Researcher: The target is the RRM domain of human nuclear RNA export factor 5: WFKVTIPYGIKYDKAWLMNSIQSNCSVPFTPVDFHYIRNRACFFVQVASAASALKDVSYKIYDDENQKICIFVSHFTAPY

The starting nanobody, numbered sequentially along its chain, is: EVQLLESGGGEVQPGGSLRLSCAASGFTLGNYRMSWYRQAPGKQREWVSTILSLGSTSYAESVKGRFTISRDNAKNTLYLQMSSLRAEDTAVYYCATTFIELLPGDRFLVKTYWGQGTLVTVKP

Predicted structure:
């Protein structure tokens, strides 16, 4: 499993955030266990190809303040 | 209501060219990842090409250099320009897009919309 973390992700509409990432990810993915830790939005993906594609989306999406969205991806033991 | 409608398929000789279109309604095509897939008789559906919301393109190895994905956001239409066509390109071609819907409890529904397909036949 892979953990995906978006700093300041709490400031974005959840559906907008997920669709923006999905629309710019070369590999389709299903977010699992979406939650917040402080100001960060977090979710998991199981497939390594999706995790690699998600790293490539980092700093490519602009928010409504014209700031780029950062995306971190790391290895994770199963989320349950 | 999200709908995708492919057109432009037909018969063509080897080495020929065709341009497929996918008219989108119910959403703004330029804001979403758009893909072409194809399915030959008796085979699994295979990925052909993708254009990302920001315009980056990618292709299956079997079609690189021969096919070009593009879009016209003013017409809300996706295109696949096919050239140097071969017998193995014979298939039904589909356009597709993926949406994420927010469900209660911070769950997401991942939903893929498909067109009806358009047939491309490459025969002498």

Modeller: All structures and outcomes here are computed, and none is confirmed by experiment.

Researcher: In the binder's CDR3, Ile100 rests against the target's Met18, Gln22 and Pro31, and its backbone hydrogen-bonds to Asn19. Should I100L be considered a gain-of-binding mutant?

Modeller: Yes, the predicted gain is large. Leucine keeps those contacts and reaches target Phe29, while binder Asp106 picks up target Phe34. Branching farther from the backbone probably fits this patch better. This mutant becomes the running best.

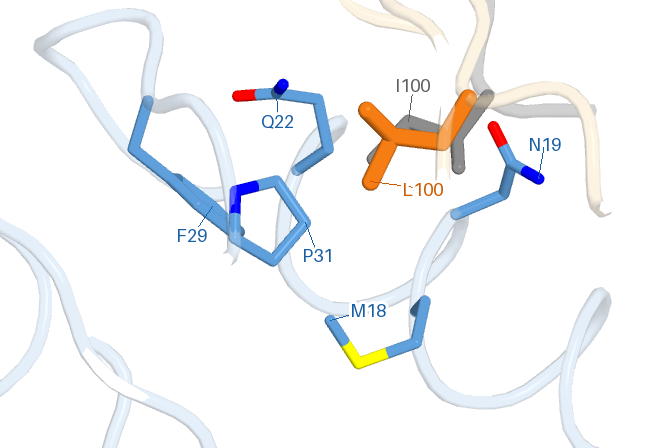
I100L beside target Met18, Asn19, Gln22, Phe29 and Pro31, with the old side chain gray, the new one orange and target residues blue. Dashes in these pictures mark polar contacts in a single prediction; the text follows the consensus of the predictions, so the two can differ.

Researcher: Asp106, also in CDR3, touches target Phe34 and forms a salt bridge with Lys14. Would D106G bind better or worse than the running best?

Modeller: Worse, by prediction. Glycine only grazes Phe34, and losing the charge pair with Lys14 is a likely cost.

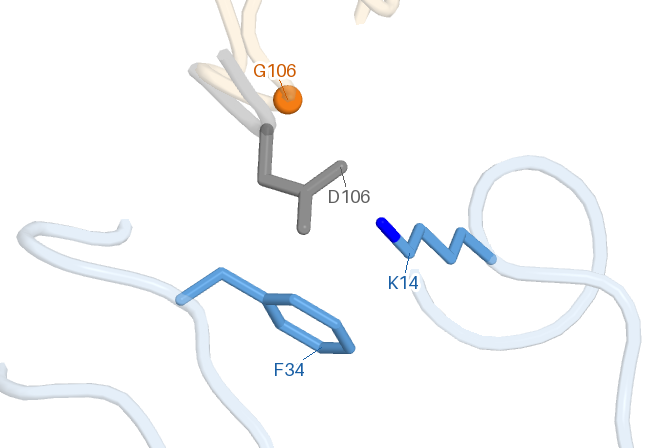
D106G beside target Lys14 and Phe34.

Researcher: Binder Phe108 lies against target Lys14, Met18, Pro31 and Phe34. My colleague thinks F108L binds more poorly. Do you agree?

Modeller: Yes, it is predicted to bind far more poorly. With no reliable pose, its contacts are unknown, but leucine may be too small to cover the surface that the ring spans.

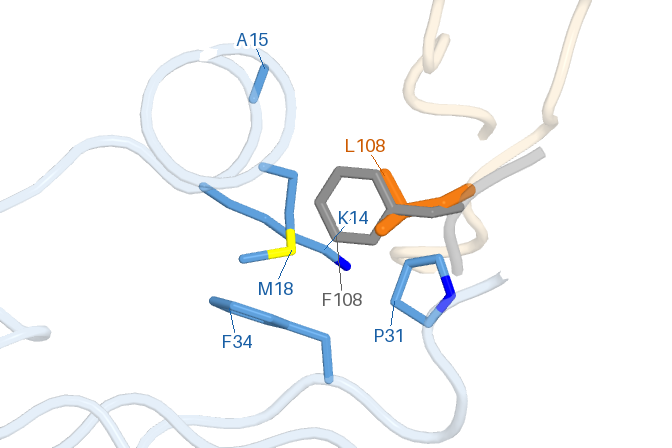
F108L beside target Lys14, Met18, Pro31 and Phe34.

Researcher: Thr98 in CDR3 only brushes target Gln22. Does T98I gain binding?

Modeller: Yes, a large gain is predicted, and T98I is carried forward. Isoleucine settles against target Gln22 and Pro28, suggesting that a larger, nonpolar side chain fills space threonine leaves open. Binder Leu100 loses target Phe29, so that contact seems dispensable.

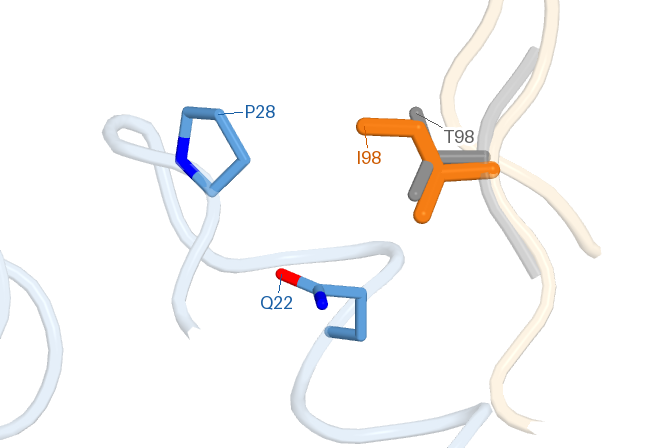
T98I beside target Gln22 and Pro28.

Researcher: Back to binder Asp106, with its contacts to target Lys14 and Phe34. Would D106E bind better or worse?

Modeller: Far worse, in the prediction. Glutamate keeps the salt bridge but loses Phe34. Charge alone is apparently not enough, and the extra methylene may spoil the fit.

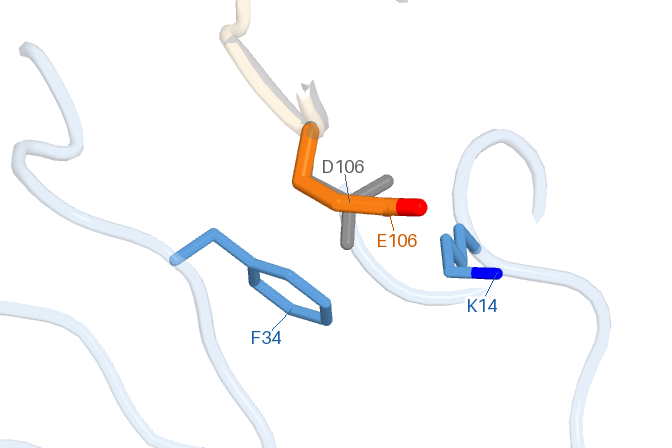
D106E beside target Lys14 and Phe34.

Researcher: Y32H+L52F+L100F alters CDR1's Tyr32, on target Asn19; CDR2's Leu52, on target Asn24, Cys25 and Ser26; and CDR3's Leu100, on target Met18, Gln22 and Pro31. Is it a poorer binder, as my colleague suspects?

Modeller: Yes, predicted binding is much poorer, and no dependable pose emerges. The phenylalanines may crowd their sites, but no single substitution can be blamed.

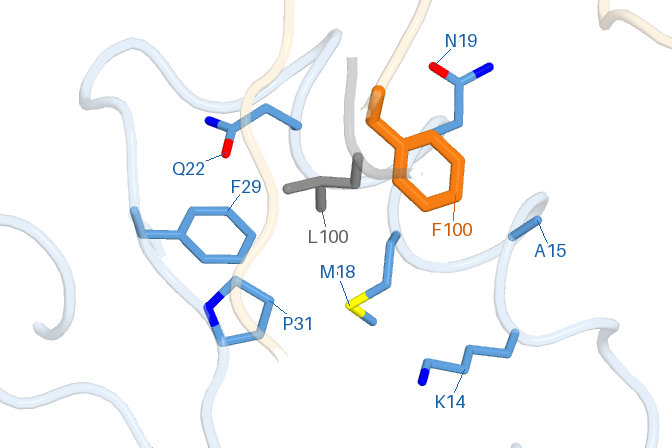
L100F beside target Met18, Asn19, Gln22 and Pro31.

Researcher: Does L100Y alone, replacing the leucine on target Met18, Gln22 and Pro31, count as a gain?

Modeller: No, it shows a large predicted loss. Tyrosine keeps those contacts and hydrogen-bonds to the backbone of target Phe29, and binder Ile98 adds a backbone hydrogen bond to target Gln22. However, binder Arg33 and Ile98 lose target Pro28, and binder Val110 loses target Thr30. The ring seems to fit at its neighbours' expense.

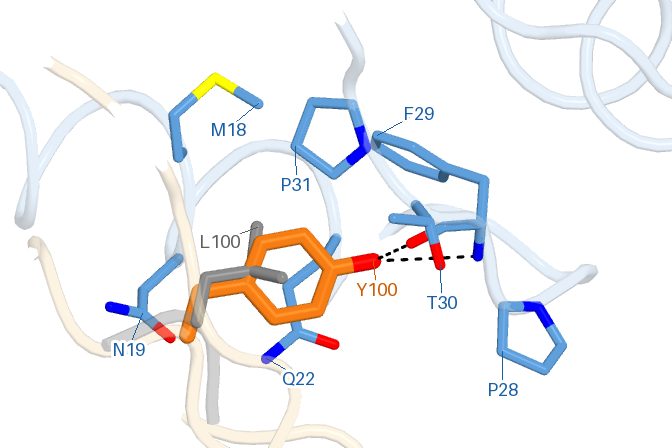
L100Y beside target Met18, Gln22, Pro28, Phe29, Thr30 and Pro31.

Researcher: Binder Tyr32 leans on target Asn19, which binder Phe99 only skims. Ser53 in CDR2 sits against target Ser23, their backbones hydrogen-bonded. Would Y32F+S53M+F99L be better or worse?

Modeller: Its computed binding is far worse. Those contacts all persist, and Met53 adds target Asn24, so the contacts do not explain the drop.

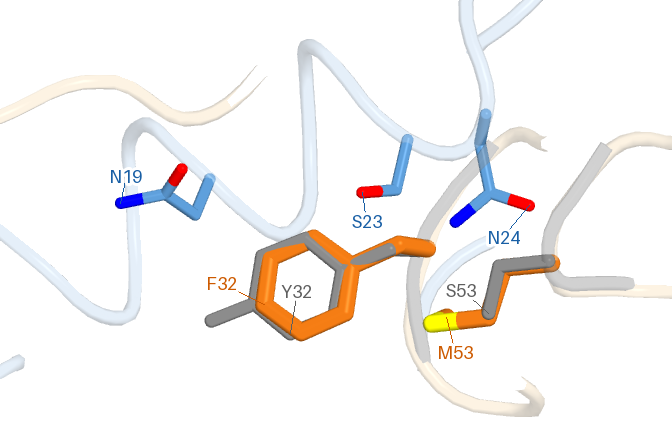
S53M and Y32F beside target Asn19, Ser23 and Asn24.

Researcher: Y32S removes the ring resting on target Asn19. My colleague expects weaker binding. What is your opinion?

Modeller: Predicted binding is comparable, and the running best stays. Ser32 leaves Asn19 and just grazes target Ser23, while binder Leu100 regains target Phe29. The ring appears to contribute little.

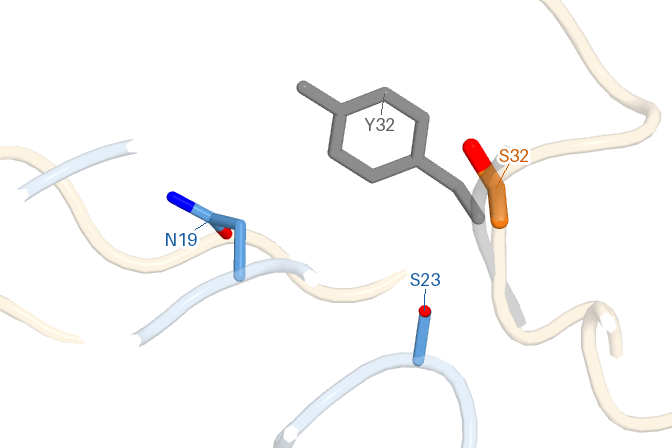
Y32S beside target Asn19 and Ser23.

Researcher: Binder Ile98 contacts target Gln22 and Pro28. Is I98Q a gain-of-binding substitution?

Modeller: No, it is expected to lose binding. Glutamine hardly reaches either residue, and binder Tyr32 loses target Asn19, although Leu100 regains target Phe29. Like threonine, a polar glutamine probably suits the proline ring less well than isoleucine does.

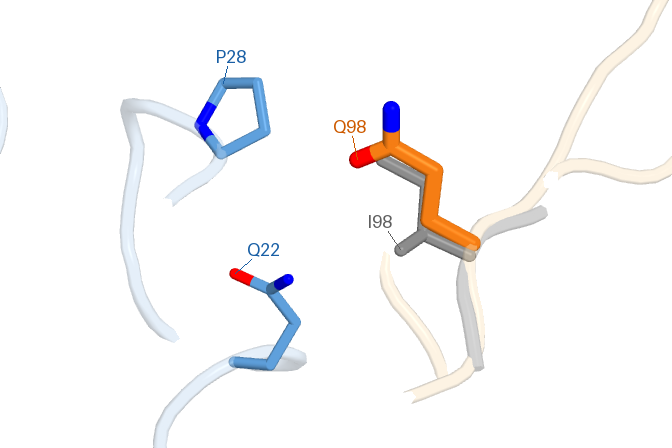
I98Q beside target Gln22 and Pro28.

Researcher: Binder Leu52 lies along target Asn24, Cys25 and Ser26, where a helix gives way to a loop. Is L52N better or worse than the running best?

Modeller: Far worse as modelled, with no trustworthy pose. Asparagine is similar in size, so leucine's nonpolar character may be what matters.

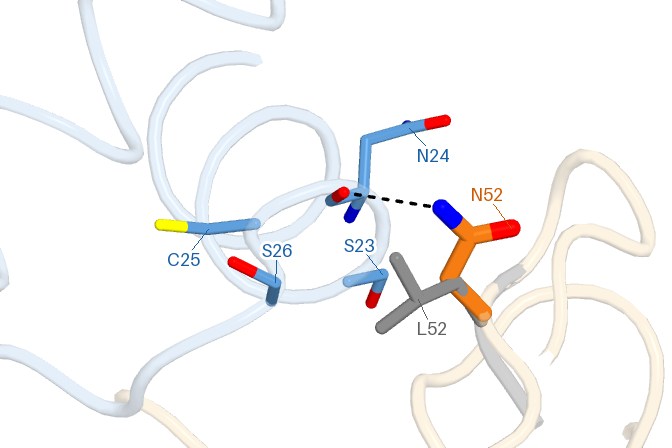
L52N beside target Ser23, Asn24, Cys25 and Ser26.

Researcher: Leu102 in CDR3 rests on target Lys14. Is it true that L102I weakens binding?

Modeller: Yes, the predicted loss is large. Isoleucine keeps Lys14 and adds target Ala15, but binder Asp106 no longer packs against Lys14. Branching next to the backbone may shift this part of the loop.

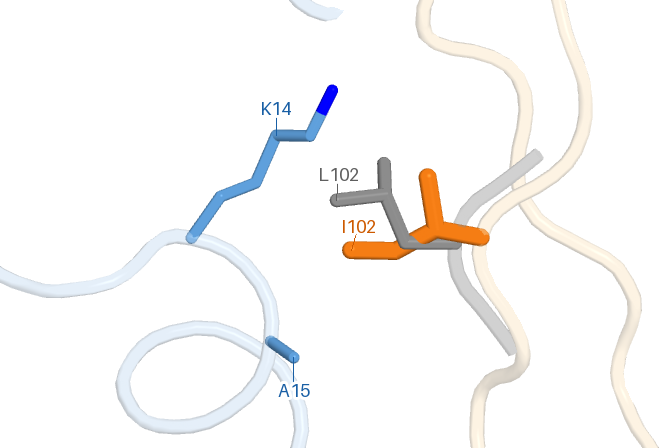
L102I beside target Lys14 and Ala15.

Researcher: S53Y+L100Y+D106Y replaces the serine on target Ser23, the leucine on the Met18 patch and the aspartate paired with Lys14. Does it gain binding?

Modeller: No, predicted binding falls steeply, and the binder cannot be placed with confidence. L100Y is unfavorable by itself and D106Y removes a paired charge, but their shares here cannot be separated.

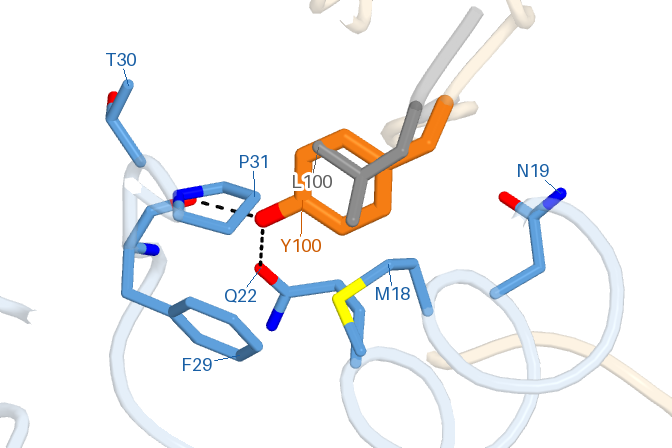
L100Y beside target Met18, Gln22, Phe29 and Pro31.

Researcher: In CDR3, Phe99 skims target Asn19, Val110 touches target Thr30, and Lys111 has no lasting contact. Would F99I+V110R+K111I bind better or worse?

Modeller: Better, by prediction, and all three join the running best. Arg110 trades the Thr30 contact for a hydrogen bond to the backbone of target Pro28, and binder Phe108 gains target Ala15. Ile99 still only skims Asn19, and Ile111 finds no steady partner. The new hydrogen bond may help, but this mutant does not isolate it.

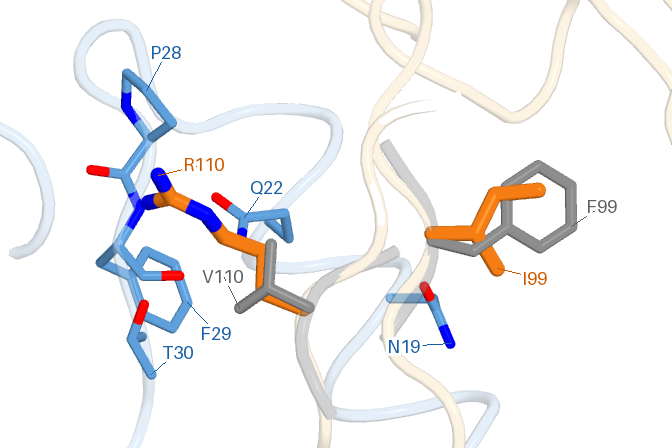
V110R and F99I beside target Asn19, Pro28 and Thr30.

Researcher: L100R puts a charge where leucine meets target Met18, Gln22 and Pro31. Does it bind more poorly, as my colleague believes?

Modeller: Yes, far more poorly in the prediction, without a credible pose. A long, charged side chain is probably hard to bury against this largely nonpolar patch.

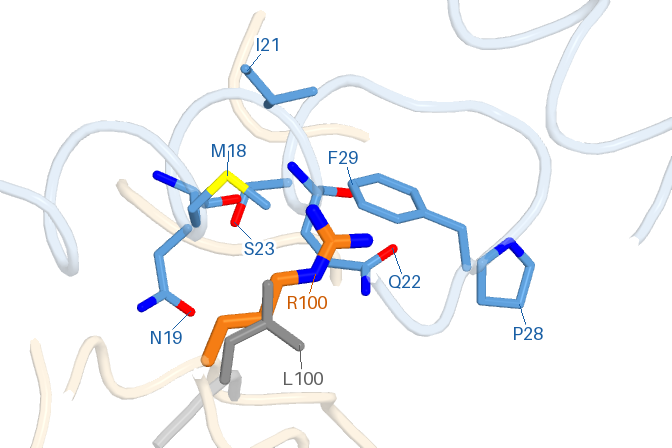
L100R laid onto the earlier design's pose, beside target Met18, Asn19, Gln22 and Phe29.

Researcher: Binder Tyr32 touches target Asn19, Asp106 meets target Lys14 and Phe34, and Arg110 bonds to target Pro28. Should Y32F+D106N+R110A be considered a gain?

Modeller: No, it loses predicted binding. Phe32 keeps Asn19, and Asn106 keeps both partners, though its link to Lys14 is now a hydrogen bond without the charge pair. Ala110 loses Pro28 and only brushes target Thr30. Either polar loss could contribute.

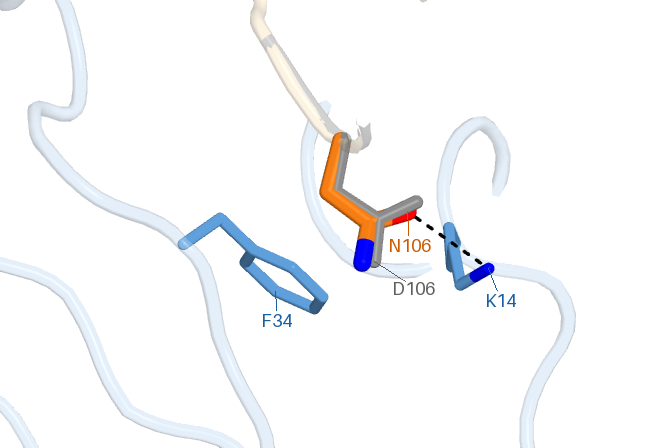
D106N beside target Lys14 and Phe34.

Researcher: Binder Leu52 still covers target Asn24, Cys25 and Ser26. Is L52N better or worse on the present running best?

Modeller: Again it is predicted to be far worse. Asn52 scarcely reaches target Ser23 and Asn24. Binder Arg33 and Ser53 gain hydrogen bonds to Ser23 while binder Asn31 loses its own, and Arg33 lets go of target Ser26 and Pro28. Leucine may help seat its neighbours along this loop.

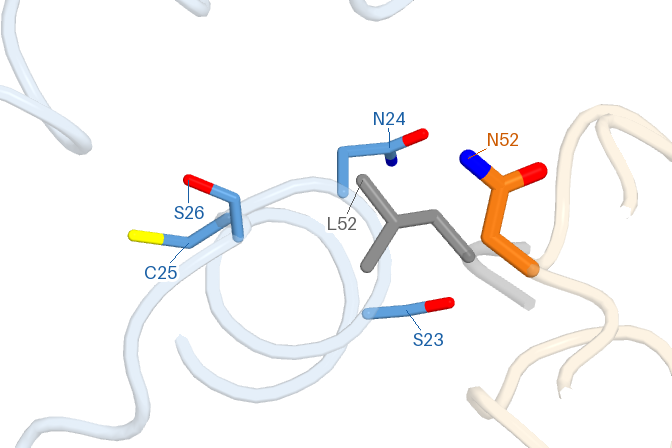
L52N beside target Ser23, Asn24, Cys25 and Ser26.

Researcher: Leu54 in CDR2 touches target Asn24 and Lys60, its backbone bonded to Asn24. L54S+L100K+D106W changes it along with the residues on the target's Met18 patch and Lys14. Would you expect weaker binding?

Modeller: Yes, much weaker as computed, and the pose is uncertain. Lost packing, a buried charge and a missing salt bridge are all possible causes.

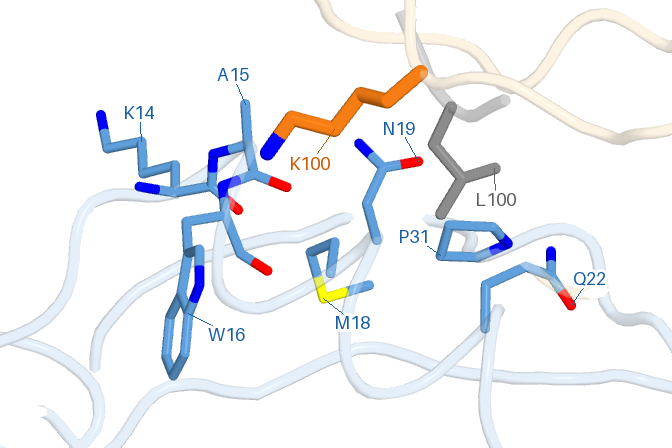
L100K laid onto the earlier design's pose, beside target Met18, Asn19, Gln22 and Pro31.

Researcher: Y32F+D106N+R110Q revisits the binder residues on target Asn19, on Lys14 and Phe34, and on Pro28. Is that a gain?

Modeller: No, a loss is predicted. Phe32 keeps Asn19, Asn106 again hydrogen-bonds to Lys14, and Gln110 bonds to the backbone of target Phe29 instead of Pro28. Binder Leu52 loses target Ser26, and Phe108 loses target Ala15. Both Asn106 mutants lack the salt bridge and Arg110, and both carry Y32F, so the cause stays unresolved.

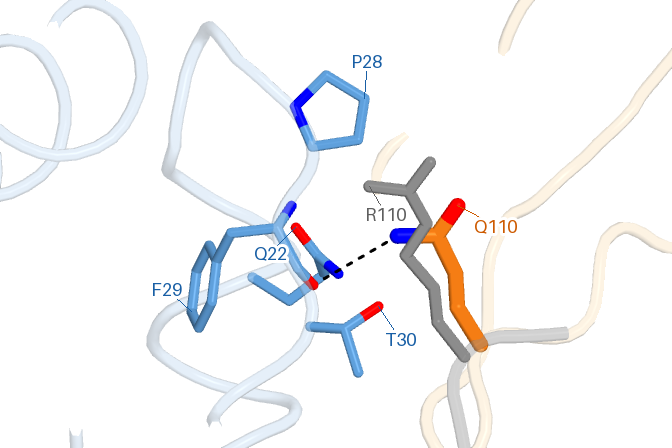
R110Q beside target Gln22, Pro28, Phe29 and Thr30.

Researcher: Which design ranks highest overall?

Modeller: The one carrying T98I+F99I+I100L+V110R+K111I. It has a confidently modelled interface and is predicted to bind far better than the start: EVQLLESGGGEVQPGGSLRLSCAASGFTLGNYRMSWYRQAPGKQREWVSTILSLGSTSYAESVKGRFTISRDNAKNTLYLQMSSLRAEDTAVYYCATIILELLPGDRFLRITYWGQGTLVTVKP

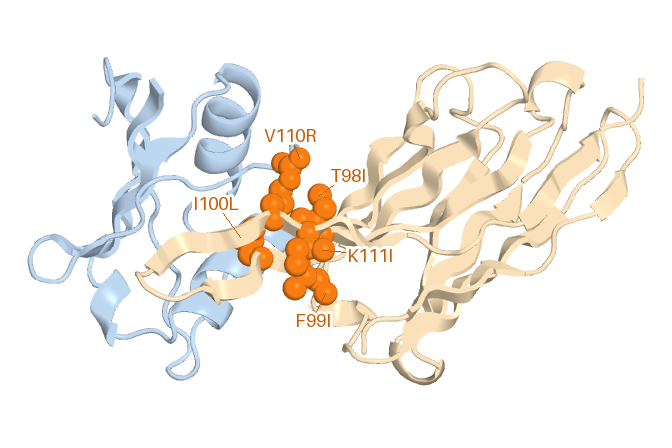
The whole final complex, with the target pale blue, the binder pale orange and side chains that differ from the start as orange spheres.

Researcher: What does this target want from a binder?

Modeller: The predictions favor closely fitted nonpolar side chains in CDR3: isoleucine at 98 against target Gln22 and Pro28, leucine at 100 against Met18, Gln22 and Pro31, and phenylalanine at 108 spanning Met18, Pro31 and Phe34. Around target Lys14, they favor leucine at 102 and the short, charged aspartate at 106.

In CDR2 they favor leucine at 52, beside the backbone-mediated hydrogen bonds that binder Asn31, Arg33, Ser53 and Leu54 make along target Ser23 to Ser26. Binder Arg110 is favored in company with Ile99 and Ile111, while position 32 tolerates serine.

They argue against tyrosine or positive charge at 100, polar amides at 52 and 98, and shrinking 106 or 108. Even conservative substitutions such as D106E and L102I carry large predicted costs, so shape appears to matter here as well as chemical class.